The site on this bacterial DUF4325 domain-containing protein posed a mixed chemical problem: exposed hydrophobic side chains lay beside serines and charged groups. A binder had to cover the greasy surface while compensating any polar atoms it cut off from water.

Target sequence: MLIKVKSLVGTSVSSRKDGRKLRRKILDTLANSQESVIVDFGGMEIASVSFLDEGIALLLEDITIEEMGKKVKVINIDELDRKLLNFITLSRKKERDTLQQGE

Starting design, an 87-residue minibinder: SLKDLYDVIEFAIAGFRNVAKEEGIDEAKEIAKKLKKKFKGIKEDDEEKILKLKKEVIKDLEEFLKNNPDIEDDNKSDLQFYLKSLQ

Predicted structure:
């Protein structure tokens, strides 16, 4: 299943509101099928922690990082935005792991 | 890690450019241009240059946030994330 992000939220993305639209679409798509979802950032420059965190990294509240890697494929993303997304995602995983160890 | 600092500097520069575009703030545009010129040619393993630029980026983030308290909350939050990540 292909999600064209530009078609969903437009080209100017810096808000958690737009990120929530993306995340809801991803989760709905995963709920309706056992197939993976392809998230296509073609034609976009993002450079927004708020958007990438809300839209993609926050999926970790609903699925594991292993499931994310298998079921959610991000394509046509600028290299810097991919690095930023990875950085945010790992920061959330570390925080979550630290809280579990503190039990 | 030094790689993480290198990456966050690059994120912050792009962040200033994004804020300049979205908010129409010339200060952010000029900061992004200045930092991008200084960042150009710095290698991921050049500790001295990375640490020197890190200090400048921190100062620019602090001053910009002080000078521009009324920017959109999500943009402010993004810049604050980079500031925290550099420290």

All structures and binding outcomes here were predicted, not measured.

Initially, the binder's first helix lay against target L80, K83, L84 and F87, with polar links to E45 and S14. Its fourth helix covered target V49 and F87 and hydrogen-bonded around R16 and S50.

## Step 1: E10V

For predicted binding, E10V was harmful. In helix 1, binder E10 had rested against target L80, as did the valine. Elsewhere, binder A14 and F81 gained contacts, while D74 and D78 lost their packing on target S15 and S48. Glutamate's charge may have suited nearby target K83, but the contacts gave no clear explanation. E10 stayed.

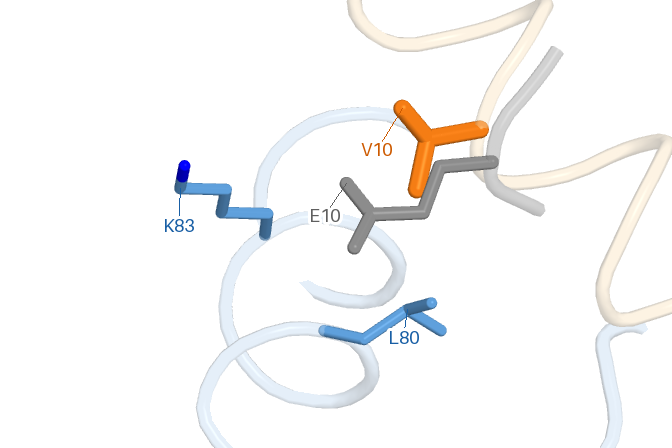
E10V beside target L80 and K83, with the old side chain gray, the new one orange and target residues blue. Dashes in these pictures mark polar contacts in a single prediction; the text counts only contacts that most of the models share.

## Step 2: K3Y and F11L

With K3Y and F11L, modelled binding went down sharply. In helix 1, tyrosine removed a positive charge close to target K83 but found no lasting partner. Binder F11 had spanned target L80, K83, L84 and F87, whereas leucine reached only L80 and L84.

Gains elsewhere, including a salt bridge from binder E10 to target K83, did not compensate. The lost ring was a plausible cause, though this step could not separate the changes. Both were dropped.

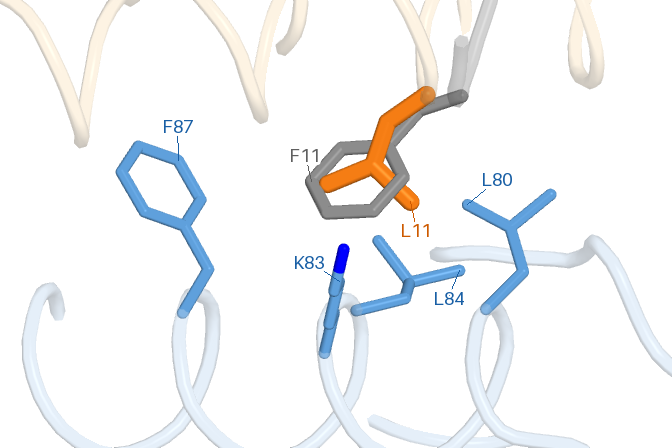
F11L with target L80, K83, L84 and F87.

## Step 3: Y82L

Built from the starting design, the Y82L variant was the stronger predicted binder. In helix 4, tyrosine had leaned on target V49, while leucine made no consistent contact in this model. Binder F81 now reached target I88, and binder D78 shifted its packing from target S48 to S50, giving up a hydrogen bond to S48. The smaller side chain may have let the helix settle more comfortably. This became the best design so far.

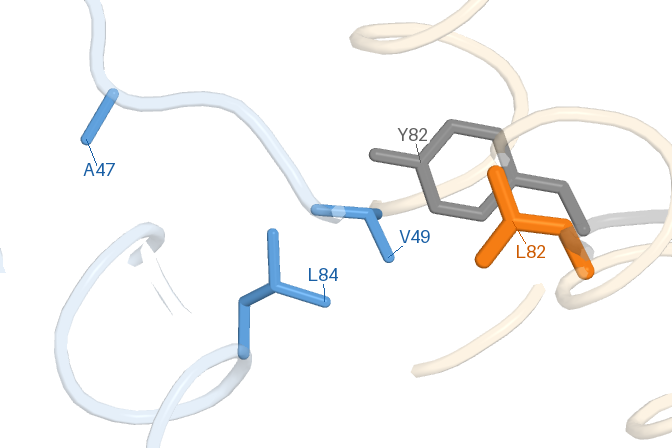
Y82L with target A47, V49 and L84.

## Step 4: F11R

In the predictions, F11R underperformed the best design so far by a wide margin. Of the ring's partners, arginine kept only target L80. It instead met target I46 and formed salt bridges with the target's D78 and D81, and the binder sat differently. The new charge pairs apparently could not repay the loss of hydrophobic cover, and F11 stayed.

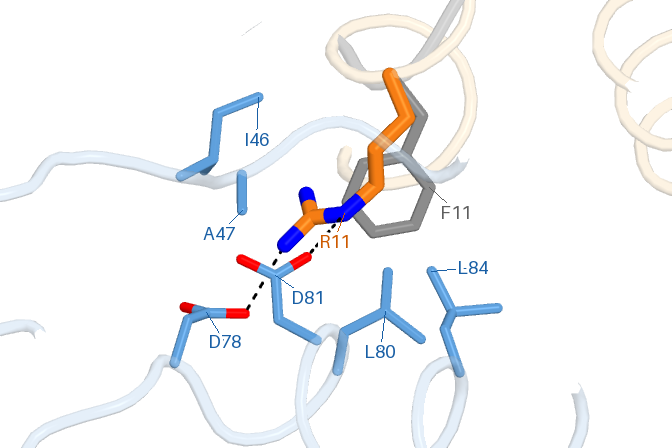
F11R, with the old binder laid onto the new pose, near target I46, D78, L80 and D81.

## Step 5: F81E

Judged against the best design so far, the F81E variant's computed hold was far looser. From helix 4, binder F81 had nestled against target V49, F87 and I88, but glutamate only grazed R16 and V49. A carboxylate is costly to strip of water, and this nonpolar patch probably offered little in return. The change was discarded.

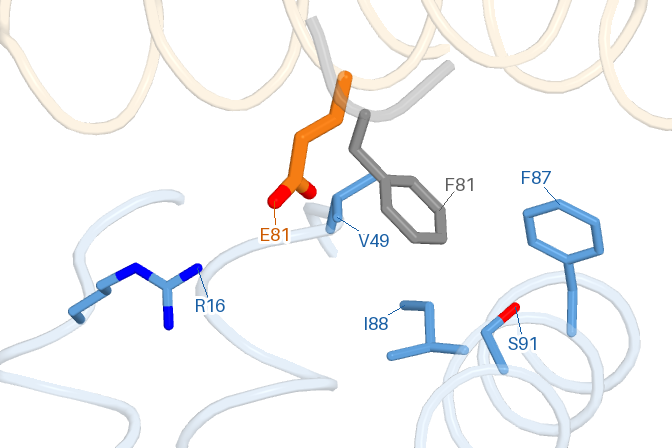
F81E with target R16, V49, F87, I88 and S91.

## Step 6: R17K and A32G

For predicted binding, R17K with A32G was essentially inconsequential. Binder R17, in helix 1, had paired with target E45 at the start, but that salt bridge was already absent from the best design so far. Neither it nor A32, in helix 2, engaged the target consistently, and nor did their replacements, which likely explained the indifference. Neither change was kept.

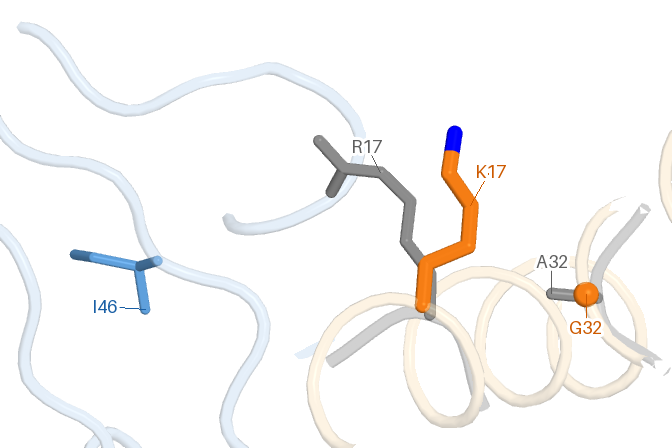
R17K and A32G with target I46.

## Step 7: N18L and K84D

With N18L and K84D, computed binding went up. In helix 1, binder N18 had only brushed target S14, I46 and S48, whereas leucine settled against S48. Binder position 84, in helix 4, had no regular partner as either lysine or aspartate.

Leucine may have improved the fit without burying a polar amide, while the charge reversal may have suited the target's basic residues from a distance. Neither was tested alone, and both were carried forward with Y82L.

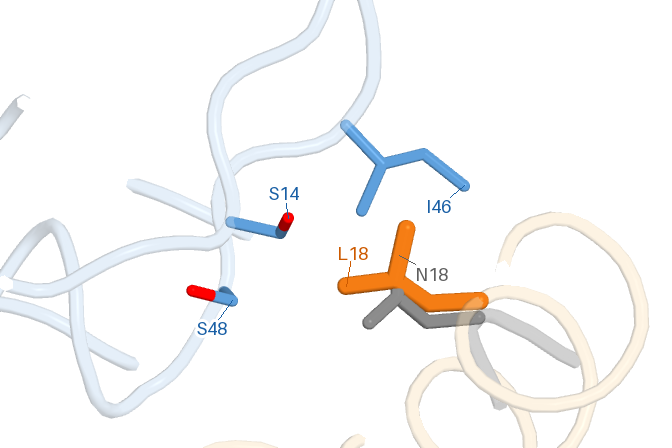
N18L with target S14, I46 and S48.

## Step 8: E10M and S85D

Built from this new best design, the variant with E10M and S85D was predicted to be much the weaker binder. It adopted a different pose, with binder position 10 leaving target L80 for K83, L84 and F87. In helix 4, binder S85 had touched target F87, a contact that aspartate lost. Methionine may have competed for the hydrophobic patch, or a charge may have been unwelcome beside the ring. Both changes were dropped.

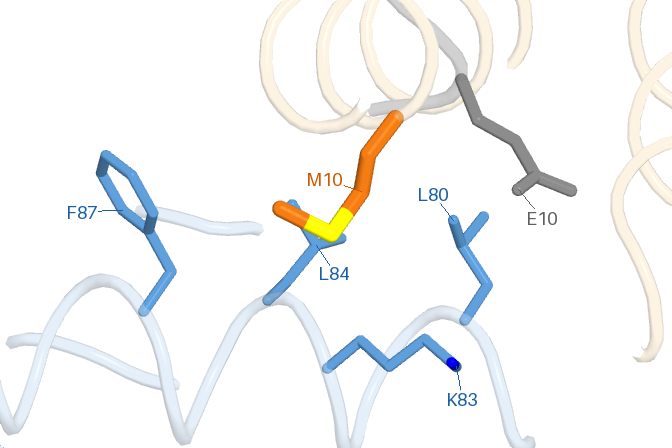
E10M with target L80, K83, L84 and F87.

## Step 9: D74S

D74S fell short of the best design so far in modelled binding. In helix 4, binder D74 had lain against target R16 and S50 and hydrogen-bonded to the backbone of R16. Serine kept only the bond from its own backbone to S50. Carboxylates are good partners for backbone NH groups, and serine was probably too short to stand in. D74 stayed.

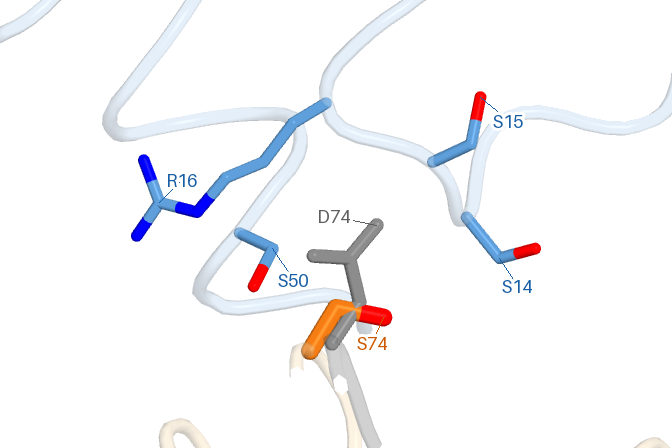
D74S with target S14, S15, R16 and S50.

## Step 10: D7K and E22M

With D7K and E22M, the predicted hold was looser than that of the best design so far. Both lay in helix 1. Binder E22 had hydrogen-bonded to target S14, which methionine merely rested against. Binder D7 had skimmed target K83, and lysine lost that touch while introducing a like charge. Binder L82, which by now reached target V49, lost that contact too. Either change could have been responsible, and neither was kept.

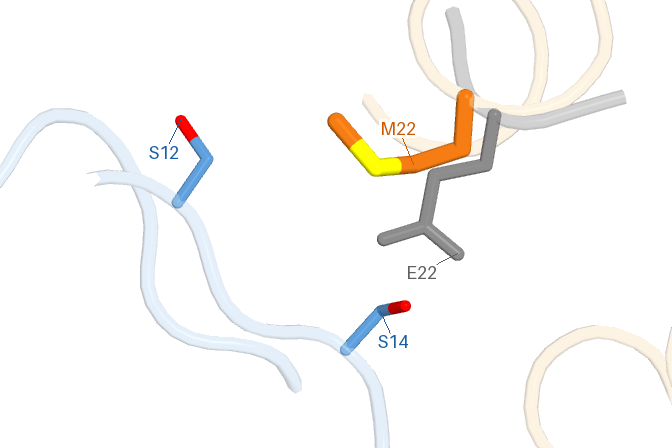
E22M with target S12 and S14.

## Step 11: S85A

For computed binding, S85A made little difference. Alanine lay against target F87 just as serine had, suggesting that this spot on helix 4 did not need a hydroxyl and that another small side chain would serve. With no clear gain, S85 stayed.

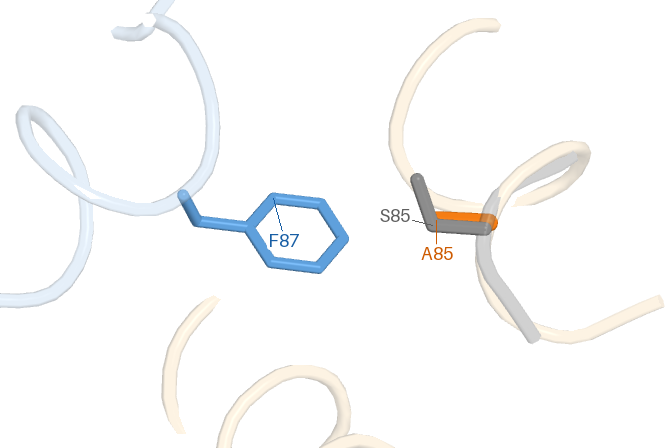
S85A with target F87.

## Step 12: F11V

With F11V, expected binding fell steeply. Valine retained target L80 and L84 but lost K83 and F87. Binder D7 gained packing against K83, yet the short, branched valine seemed unable to cover the patch as the broad ring had. The change was rejected.

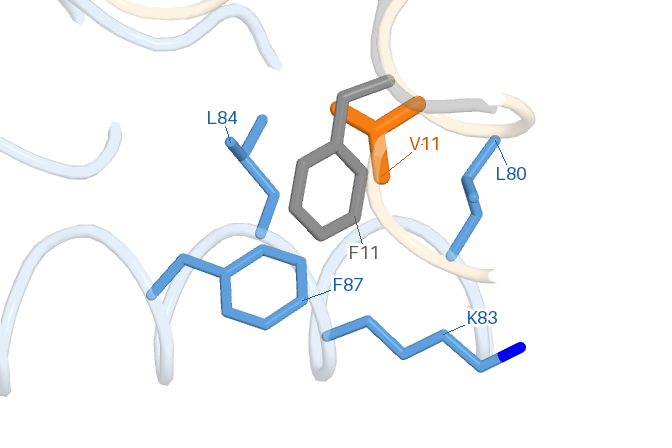
F11V with target L80, K83, L84 and F87.

## Step 13: F11L

Made from the best design so far, the F11L variant was a far weaker binder in the predictions. Leucine touched target L80, L84 and F87, losing only K83. However, binder F81 and S85 came away from target F87, and L82 from V49, while binder D4 and D7 gained contacts.

Here the change stood alone, unlike in step 2. Hydrophobicity was evidently not enough, and the ring's shape may also have helped seat helix 4. F11 was retained.

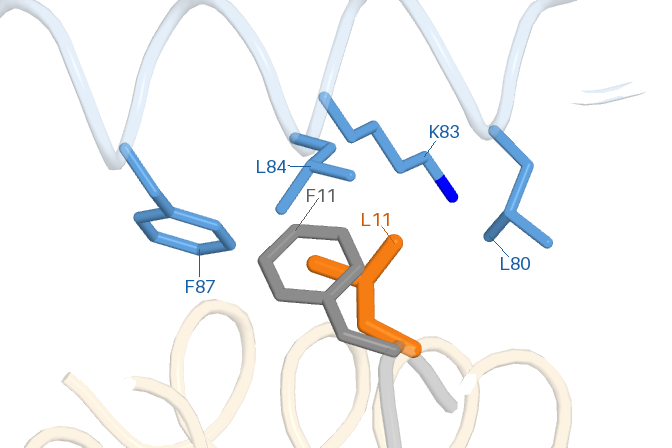
F11L with target L80, K83, L84 and F87.

## Step 14: D7Y and S85M

D7Y with S85M greatly underperformed the best design so far in predicted binding. Tyrosine made fuller contact with target K83 than aspartate had, methionine kept serine's contact with target F87, and binder D4 also reached F87. These contacts did not explain the loss, although crowding by the larger side chains was possible. Both changes were discarded.

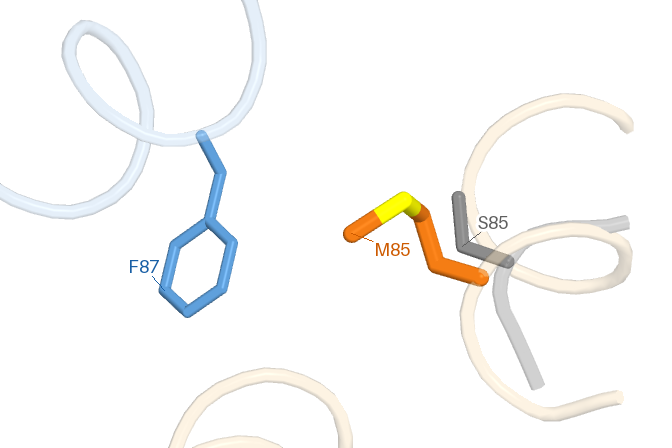
S85M with target F87.

## Step 15: K49G

Judged against the best design so far, the K49G variant's modelled hold was about as firm. Binder position 49, in helix 3, lay away from the target before and after, so the interface presumably had little to lose. The change was not adopted.

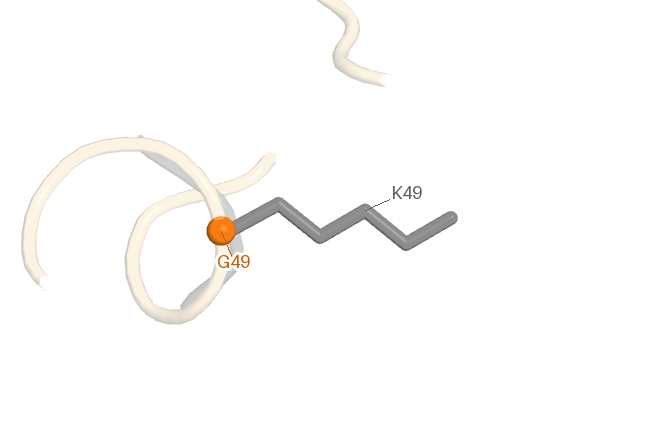
K49G, with no target residue close enough to be drawn.

## Step 16: K21Q and F81H

For predicted binding, K21Q with F81H was very harmful. Binder K21, in helix 1, had formed a salt bridge with target E45, and F81 had covered target V49, F87 and I88. The variant could not be placed reliably on the target, so its contacts were unknown. Glutamine lacks lysine's charge and histidine is more polar than phenylalanine, so either might have contributed. Neither was kept.

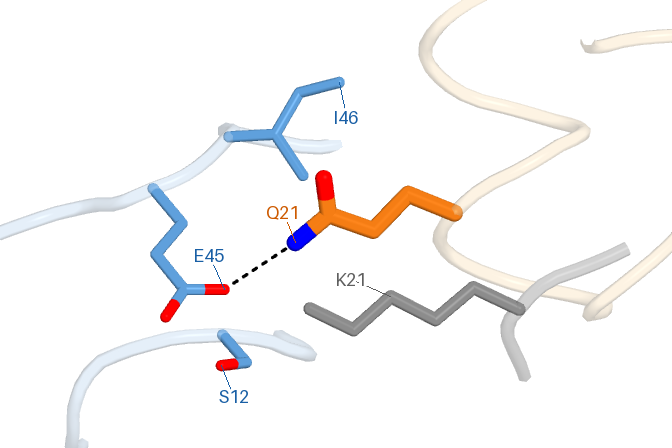
K21Q with target S12, E45 and I46.

## The final design and what the target wanted

The best design overall carried N18L, Y82L and K84D. It was predicted to bind better than the start, with a confidently modelled interface.

Final sequence: SLKDLYDVIEFAIAGFRLVAKEEGIDEAKEIAKKLKKKFKGIKEDDEEKILKLKKEVIKDLEEFLKNNPDIEDDNKSDLQFLLDSLQ

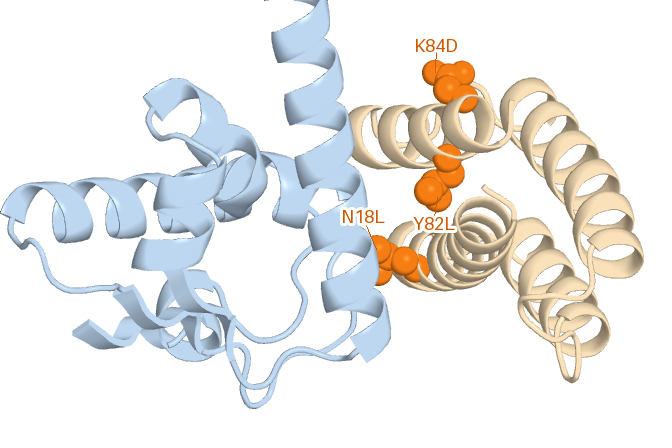
The final complex, with the target pale blue, the binder pale orange and the side chains that differ from the start as orange spheres.

Above all, the predictions favored phenylalanine at two binder positions: F11 across target L80, K83, L84 and F87, and F81 against V49, F87 and I88. Around this core they favored aspartate at binder position 74, bonding to the backbone of target R16, glutamate over valine at 10, and leucine over tyrosine at 82. Small, neutral serine or alanine served at 85, and L18 and D84 were favored as a pair.

The best model also held polar links from binder D78 to target S50, K21 to E45 and E22 to S14, though none was tested in isolation.

The predictions argued against smaller aliphatic side chains or arginine at binder position 11, and against a negative charge at 81. Less certainly, because those changes came in pairs, they discouraged bulk or charge at 85 and the removal of polar links at the rim.